Substitutions in a nanobody directed at a thioredoxin-like protein of Methanococcus voltae

The target is a thioredoxin-like fold domain-containing protein from the archaeon Methanococcus voltae, and the sequence used may be a single domain of it.

Target sequence: MSSKLVFKVYGLGCASCNKLFKDLNDAISDLKEAELKDYETEVLKVEDPKEIFKDVLNIPGLAINDEIMFEQEKPDKKQLIELIKEYLATEN

The binder is a nanobody, numbered sequentially along its chain and not by an antibody scheme.

Starting sequence: QVQLQESGGGLVQAGGSLRLSCAASGITIIYSSMAWYRQTPGKQRERIAIIRRRGRIRYVDSVKGRFTISRDDAKNTMYLQMNSLIPEDTAVYYCNLYLFSRAKFNHFWGRGTQVTVSS

Predicted complex (target, then binder):
């Protein structure tokens, strides 16, 4: 059975947080028929400050399957593709 | 400047144990992912264990159950406990630290430490 990837985007609705959300969805779409073809994917916005600060100190942030990948960074689509590929390479 | 220094390698008989250390300077490891790689002559480096920022750990199958990766954030050091060693574990072992910063992944490498397992 294929694994599931849950992406959590941490942000309070700022421009950089919304751009991260868009670029992440675009990156996932580009990988859908390639590195992600055997994965079910879901992207969630985490916008409640109480929930955000359980996981990160700074926004925007990203987690994959509850593993925090970064905070206070604004990678573009290409960089998010590389991040996803590196995450998948470490899942053994 | 980020520097990684491996130690604890050496010659050991099959069935024996070694503990490798990787001491970091110029960066606190708590915000980074770290990994152990190994390389035998003529082959590409193989990542054998990884420990991520929040402590999530992965191993390749060939070392699973025998090797244990850990980190001590107070000492800014990562460890690899290697038990039940076999001659196929003979390799140069490299410490790797990486983080996403300034919109890219940054990788830092140690110089490696030799592990030799005699039969």
């Amino acid at each position: 059975m294929s694994s599931k990837l849950v992406f959590k985007v941490y942000g309070l609705g700022c421009a950089s947080c919304n751009k991260l959300f868009k670029d992440l969805n675009d990156a996932i779409s580009d990988l859908k028929e390639a590195e992600l073809k055997d994965y079910e994917t879901e992207v969630l916005k985490v916008e409640d400050p109480k929930e955000i600060f359980k996981d990160v100190l700074n926004i925007p942030g990203l987690a994959i399957n509850d593993e925090i990948m970064f905070e206070q960074e604004k990678p573009d689509k290409k960089q998010l593709i590389e991040l996803i590929k590196e995450y998948l390479a470490t899942e053994n | 400047q980020v520097q990684l220094q491996e130690s604890g390698g050496g010659l050991v008989q099959a069935g024996g144990s070694l503990r490798l250390s990787c001491a970091a300077s110029g960066i606190t490891i708590i915000y980074s992912s770290m990994a152990w790689y190994r390389q035998t002559p003529g082959k590409q480096r193989e990542r054998i264990a990884i420990i991520r920022r929040r402590g999530r750990i992965r191993y390749v199958d060939s070392v699973k159950g025998r090797f244990t990766i850990s980190r001590d954030d107070a000492k800014n050091t990562m460890y690899l406990q290697m038990n039940s060693l076999i001659p196929e574990d003979t390799a140069v072992y490299y410490c790797n630290l990486y983080l996403f910063s300034r919109a890219k992944f940054n990788h830092f490498w140690g110089r490696g430490t030799q592990v030799t397992v005699s039969s």

The site lies mainly in the target's C-terminal portion. It comprises a strand from Glu67 to Glu71, loop residues including Asn65, Asp66, Glu73 and Pro75, and a helical stretch from Gln79 to Glu91. All structures and effects on binding described here are computed, not measured, and may be mistaken. Each candidate is compared with the template, the best design up to that point. The first template is the starting nanobody, which has no reliable placement on the target.

1. The first candidate combines Phe100Asp and Ser101Gly in CDR3, where neither original residue has assignable contacts. It ranks lower and is set aside. Its placement is also uncertain, so no contact explains the difference.

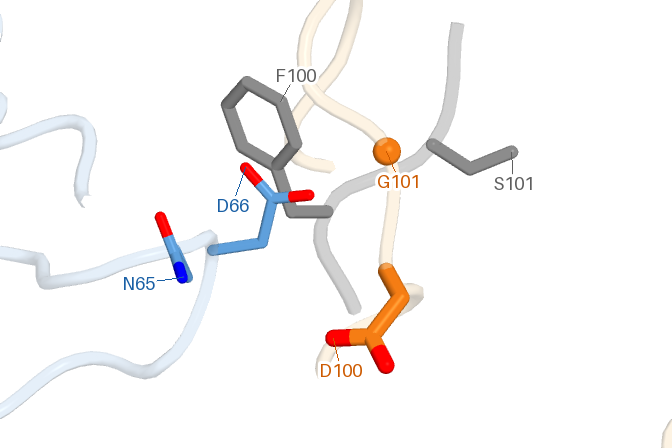
Phe100Asp and Ser101Gly near target Asn65 and Asp66, with the old binder laid onto the new pose, old side chains in gray, new ones in orange and target residues in blue. Dashes in these pictures mark polar contacts in a single prediction; the text counts only contacts that most of the models share.

2. Arg53Met replaces a charged CDR2 residue, whose partners are likewise unknown, with a flexible nonpolar one. Predicted binding is essentially unchanged, and the template stays. With neither design placed reliably, this says little about the position.

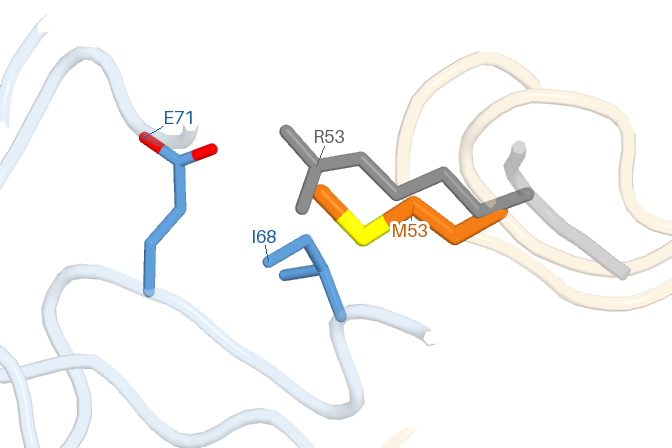
Arg53Met with target Ile68 and Glu71.

3. Tyr98Phe, Arg102Glu, Lys104Arg and Phe105Trp alter four CDR3 residues that have no defined contacts. The candidate is predicted to bind better and becomes the template, carrying all four forward. A credible pose now appears, in which Trp105 lies against target Met69, Leu83, Glu86 and Tyr87 and hydrogen-bonds to the backbone of Glu82. Phe98 rests on target Thr90, the backbone of Glu102 bonds to target Glu73, and Arg104 has no steady partner. The broad indole may anchor the loop, although this candidate cannot apportion credit.

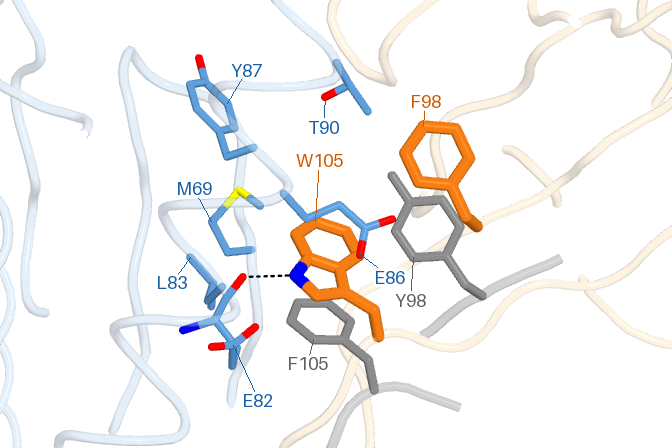
Phe105Trp and Tyr98Phe with target Met69, Glu82, Leu83, Glu86, Tyr87 and Thr90.

4. Ser101Ala and Ala103Gly accompany two reversions, Glu102Arg and Trp105Phe. In the template, Ser101 grazes target Glu73, the backbones of Glu102 and Ala103 bond to it, Ala103 meets target Pro75, and Trp105 lies along the helix. The set is predicted to impair binding and is dropped. The pose becomes uncertain, perhaps because the reversions remove what had settled it.

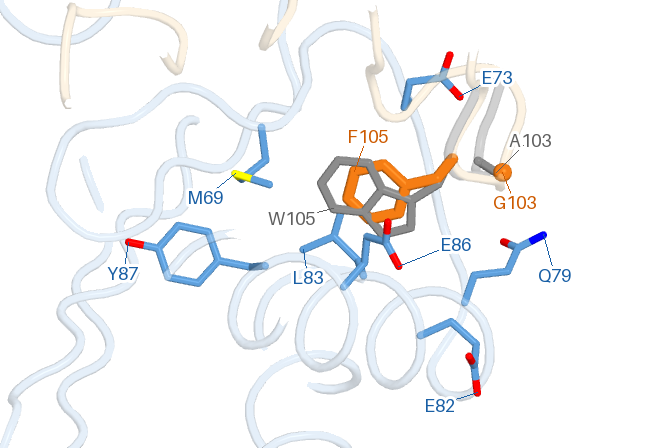
Trp105Phe and Ala103Gly with target Met69, Glu73, Gln79, Glu82, Leu83, Glu86 and Tyr87.

5. Arg58Lys changes a CDR2 residue that forms a salt bridge with target Glu91 and a hydrogen bond to its backbone. The two designs rank about equally, so the template is retained. Lysine keeps the backbone bond without the salt bridge, suggesting that this particular ion pair contributes little.

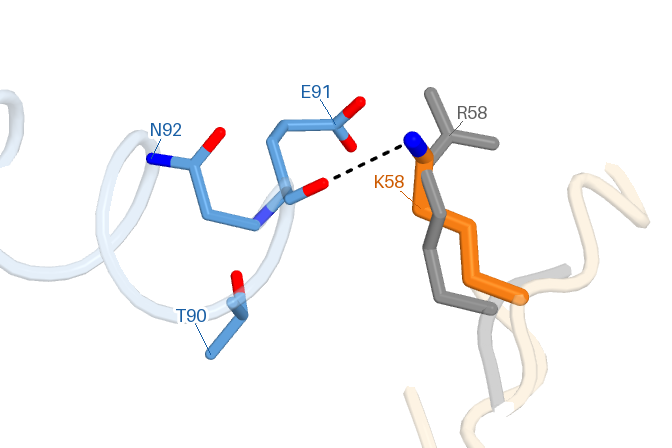
Arg58Lys with target Thr90, Glu91 and Asn92.

6. Arg52Glu is combined with Ser101Asn, Glu102Tyr and Ala103Ser, in the CDR3 segment beside target Glu73. Arg52, in CDR2, forms salt bridges with target Glu67 and Glu91, hydrogen-bonds to Thr90 and lies against Tyr87. This candidate ranks far lower and is discarded. It cannot be placed with confidence. A carboxylate between two target glutamates would plausibly be repelled, though the CDR3 changes may contribute.

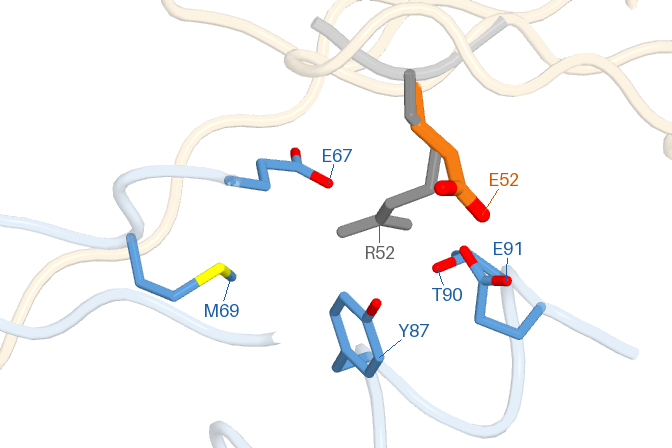
Arg52Glu, laid onto the template's pose, with target Glu67, Met69, Tyr87, Thr90 and Glu91.

7. Ile50Glu and Arg53Tyr both fall in CDR2. Ile50 contacts target Thr90, while Arg53 lies along target Glu67 and Ile68 and bonds to the Ile68 backbone. Binding is predicted to weaken greatly, and neither is kept. No dependable pose remains. Added negative charge near an acidic surface and a rigid ring beside the strand are both possible causes.

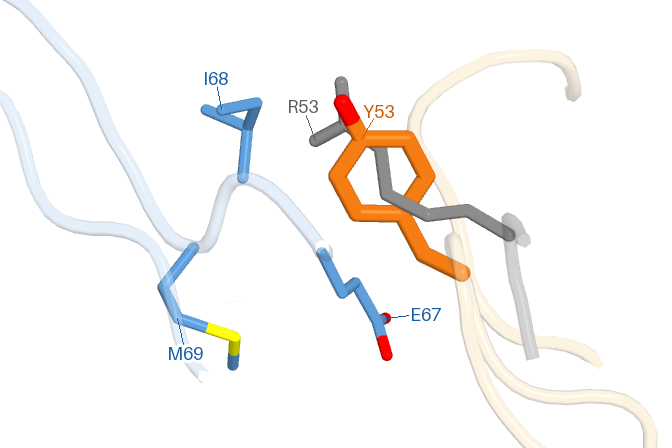
Arg53Tyr, laid onto the template's pose, with target Glu67, Ile68 and Met69.

8. Arg58Tyr, Phe100Val and Trp105Phe affect the binder's link to target Glu91, its ring against target Phe70, Pro75 and Leu83, and its indole on the helix, respectively. The candidate is predicted to bind much worse and is rejected. Its placement is unresolved, and shrinking both large CDR3 side chains probably leaves too little nonpolar surface to bury.

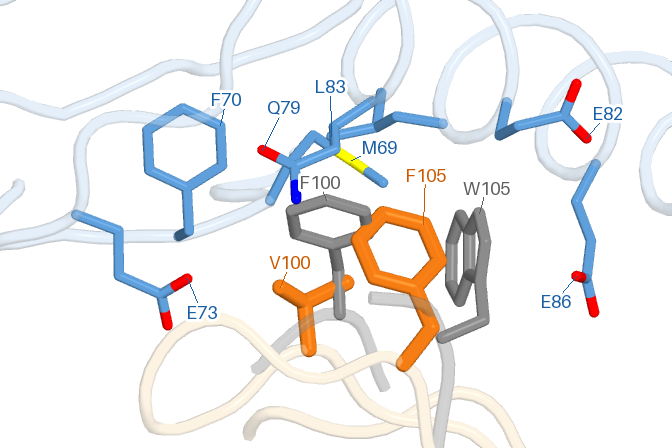
Trp105Phe and Phe100Val, laid onto the template's pose, with target Met69, Phe70, Glu73, Gln79, Glu82, Leu83 and Glu86.

9. Trp105Phe now appears alone, replacing the residue that covers target Met69, Leu83, Glu86 and Tyr87 and bonds to the Glu82 backbone. It is expected to hurt, so tryptophan stays. This single change suffices to make the pose unreliable. Phenylalanine is smaller and has no ring NH to donate a hydrogen bond, and either shortcoming could matter.

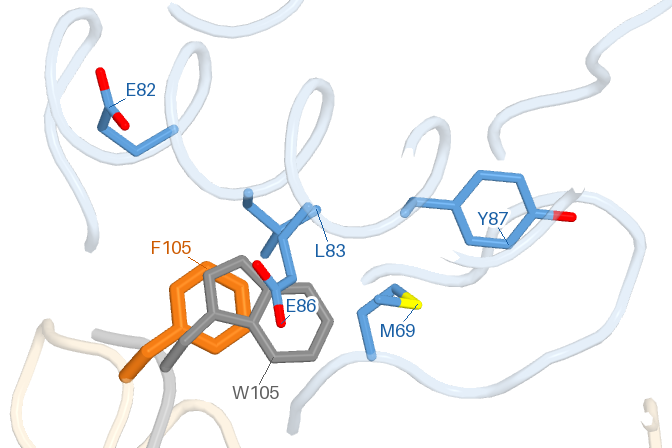
Trp105Phe with target Met69, Glu82, Leu83, Glu86 and Tyr87.

10. Tyr31Arg changes a CDR1 residue with no steady partner, and Phe100Trp enlarges the ring that meets target Phe70, Pro75 and Leu83. Together they are predicted to strengthen binding, and both enter the template. Trp100 keeps those contacts, reaches target Gln79 and hydrogen-bonds to Glu73, while Arg31 remains unengaged. Elsewhere, Ser33 loses a hydrogen bond and Arg52 its close packing with target Glu67, and Ala103 leaves target Pro75. The indole seems the likelier source of the gain, as it suits a nonpolar patch with a polar rim, but it is not tested alone.

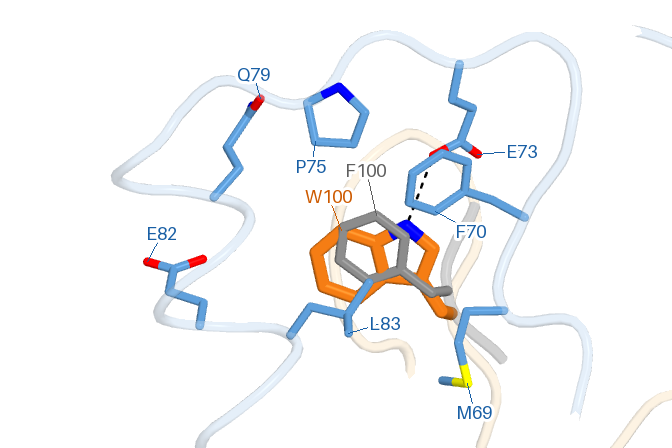
Phe100Trp with target Met69, Phe70, Glu73, Pro75, Gln79, Glu82 and Leu83.

11. Phe98Arg puts a positive charge in place of the ring resting on target Thr90. The result ranks lower, and Phe98 is retained. Arg98 still meets Thr90 and adds a salt bridge to target Glu86, and Arg31 gains one to target Glu71. However, framework Arg47 and CDR2 Arg53 lose their bonds to the target backbone at Ala89 and Ile68. The new ion pairs apparently fail to offset these losses and that of the ring.

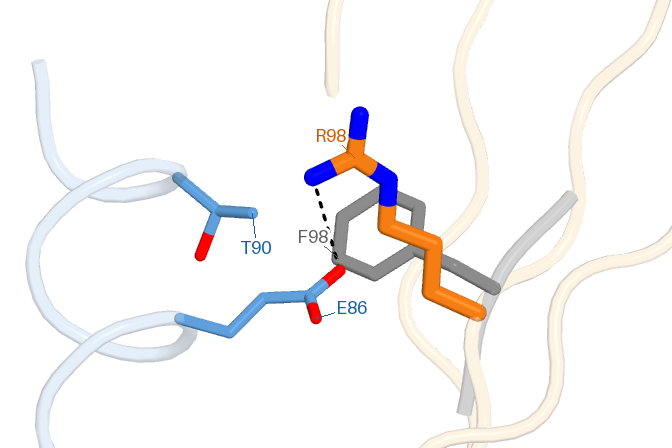
Phe98Arg with target Glu86 and Thr90.

12. Arg54Asn shortens and neutralizes a CDR2 residue that hydrogen-bonds to the backbone of target Asp66. The substitution is predicted to improve binding and is carried forward. Asn54 gives up that bond and sits against target Glu67. The contacts do not clearly explain the gain, though a smaller neutral residue may ease crowding in this arginine-rich loop.

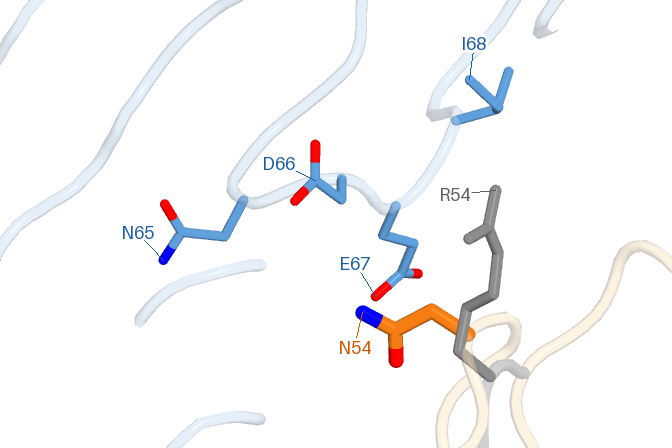
Arg54Asn with target Asn65, Asp66, Glu67 and Ile68.

13. Arg52Trp replaces the arginine bridging target Glu67 and Glu91, and Ser101His replaces a serine in marginal contact with target Glu73. The pair ranks far below the template and is not adopted. Trp52 touches target Glu67, Tyr87, Thr90 and Glu91 and hydrogen-bonds to Glu91, but the salt bridges are gone, while His101 remains peripheral. Among other shifts, Trp105 loses its bond to the target's Glu82 backbone. Bulk probably cannot replace charge at position 52, although the histidine may share responsibility.

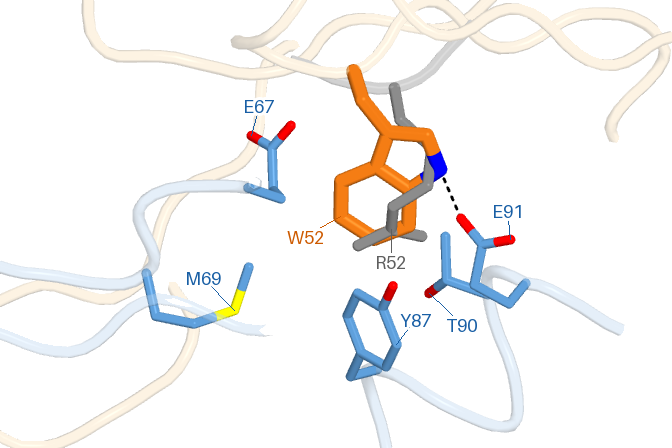
Arg52Trp with target Glu67, Met69, Tyr87, Thr90 and Glu91.

14. Arg53Phe alters only the residue that runs along target Glu67 and Ile68 and bonds to the Ile68 backbone. Predicted binding is much worse, and the template stands. Phe53 retains contact with Glu67 but loses Ile68 entirely. The position appears to need a side chain that can follow the strand and hydrogen-bond to it.

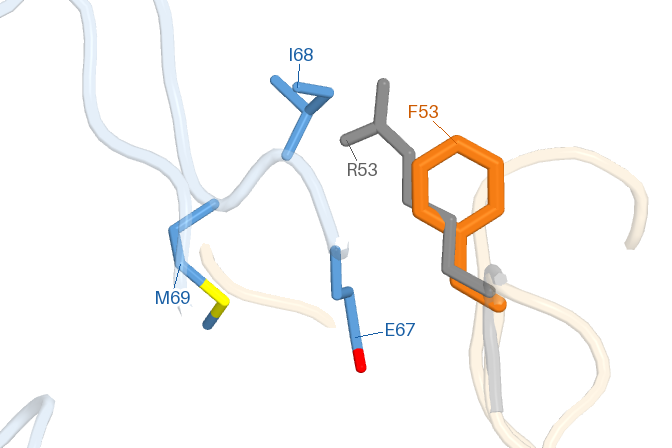
Arg53Phe with target Glu67, Ile68 and Met69.

15. Ile50Ser reduces a side chain touching target Thr90, and Ser101His again replaces the serine at the edge of target Glu73. The combination is expected to hurt and is left behind. Ser50 still reaches Thr90 and His101 has no stable contact, but the pose shifts. Phe98 moves from target Thr90 to Leu83 and Trp100 loses target Phe70, despite new bonds from Arg52 and Arg53 to the target backbone. Isoleucine's bulk may help to seat the binder, though neither change is isolated.

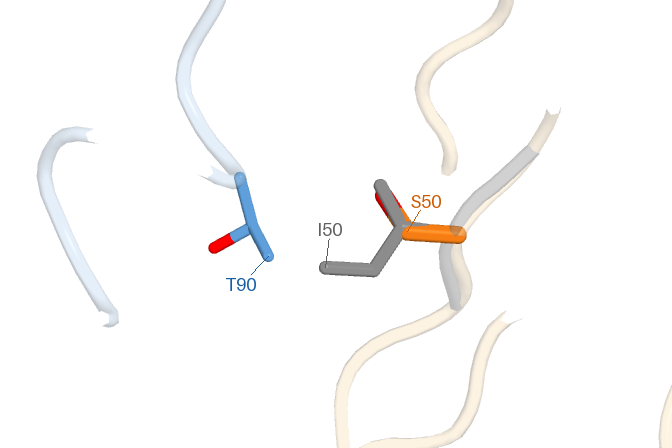
Ile50Ser with target Thr90, the old binder laid onto the new pose.

16. Arg52Thr, Arg53Asn and Arg56Asn replace three CDR2 arginines. Arg52 pairs with target Glu67 and Glu91, Arg53 bonds to the target strand, and Arg56 also pairs with Glu91. The candidate ranks far lower and is discarded. No trustworthy pose is found, presumably because short neutral side chains supply neither the reach nor the charge that this acidic region favors.

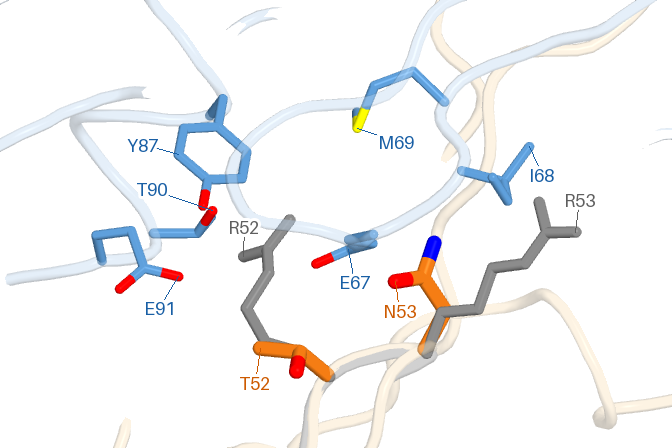
Arg52Thr and Arg53Asn, laid onto the template's pose, with target Glu67, Ile68, Met69, Tyr87, Thr90 and Glu91.

17. Ser33Thr, Ile50Arg, Arg52Gln and Arg53His are introduced together. Ser33 brushes target Glu67, Ile50 meets target Thr90, and the arginines hold the target's glutamate pair and strand as before. These changes are predicted to impair binding severely, and none is kept. The placement is again uncertain. Losing Arg52 is a plausible cause, consistent with its other replacements, but each of those also comes with further changes.

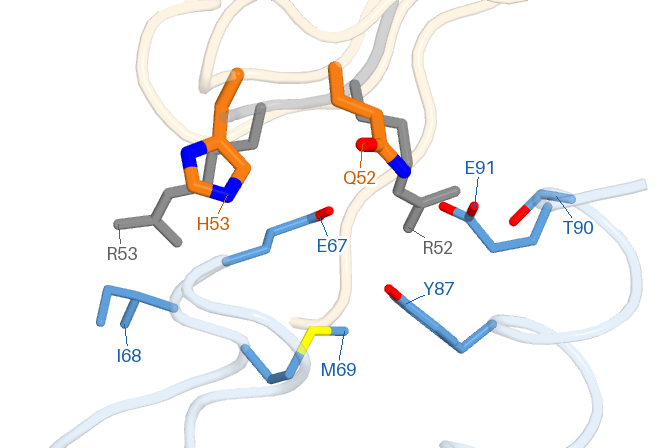
Arg52Gln and Arg53His, laid onto the template's pose, with target Glu67, Ile68, Met69, Tyr87, Thr90 and Glu91.

18. Arg53Gln, Arg58Lys and Ala103Gly change, respectively, the residue along target Glu67 and Ile68, a salt-bridge partner of target Glu91, and a residue only lightly touching target Glu73 and Gln79. This candidate is predicted to bind better and becomes the template. Gln53 preserves the arginine's contacts and adds a bond from its own backbone to Glu67. Lys58 bonds to the Glu91 backbone, and the backbone of Gly103 bonds to Glu73 and Gln79. Arg31 engages target Ile68 and Glu71, and Arg47 bonds to the target's Thr90 backbone, while His107 loses packing against target Glu86. Since Arg58Lys alone was neutral earlier, the gain may come from glutamine's fit to the strand or a closer approach allowed by glycine.

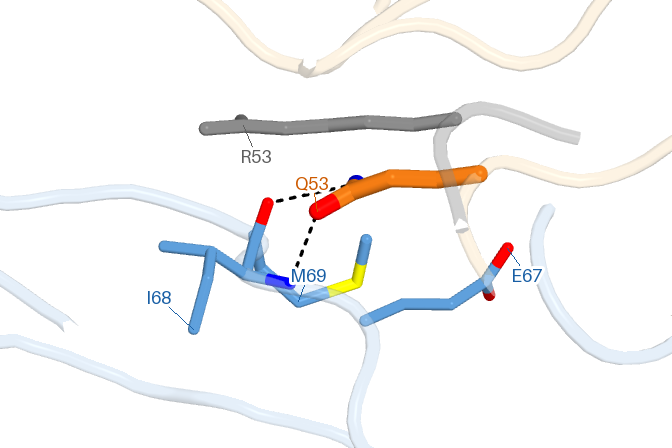
Arg53Gln with target Glu67, Ile68 and Met69.

Candidate 18 is the best design overall. It ranks far above the starting nanobody and has a confidently predicted interface. It carries Tyr31Arg, Arg53Gln, Arg54Asn, Arg58Lys, Tyr98Phe, Phe100Trp, Arg102Glu, Ala103Gly, Lys104Arg and Phe105Trp.

Final sequence: QVQLQESGGGLVQAGGSLRLSCAASGITIIRSSMAWYRQTPGKQRERIAIIRQNGRIKYVDSVKGRFTISRDDAKNTMYLQMNSLIPEDTAVYYCNLFLWSEGRWNHFWGRGTQVTVSS

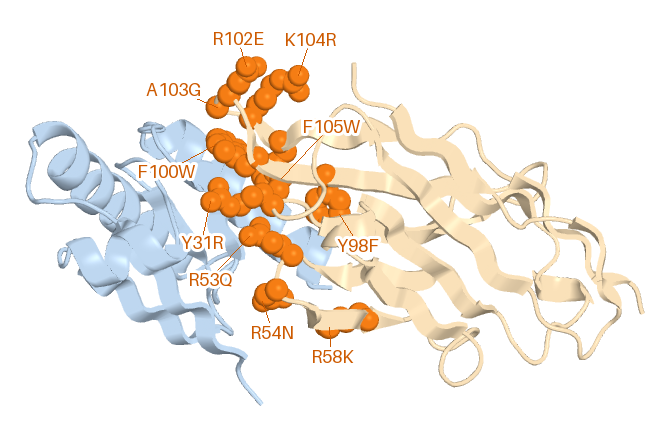
The whole final complex, with the target in pale blue, the binder in pale orange and side chains that differ from the start as orange spheres.

The predictions favor a binder that covers this target's nonpolar patches with large aromatic residues and meets its acidic surroundings with well-placed positive charges and hydrogen bonds. In CDR3, tryptophan is preferred at 105, against target Leu83, Glu86 and Tyr87, and probably at 100, against target Phe70, Pro75 and Leu83. Phenylalanine suits position 98 beside target Thr90, and the backbone at 102 and 103 serves target Glu73. In CDR2, the favored arrangement has Arg52 between target Glu67 and Glu91, supported by Arg56, with a flexible hydrogen-bonding residue such as glutamine at 53 and asparagine at 54. Position 58 accepts lysine or arginine.

The predictions disfavor smaller side chains at 100 and 105, rings at 53, and replacement of Ile50 or Arg52, although of these only phenylalanine at 53 and at 105 is tested alone. Positive charge is not favored indiscriminately: arginine at 98 ranks lower despite its new salt bridge, and at 54 a neutral residue ranks higher.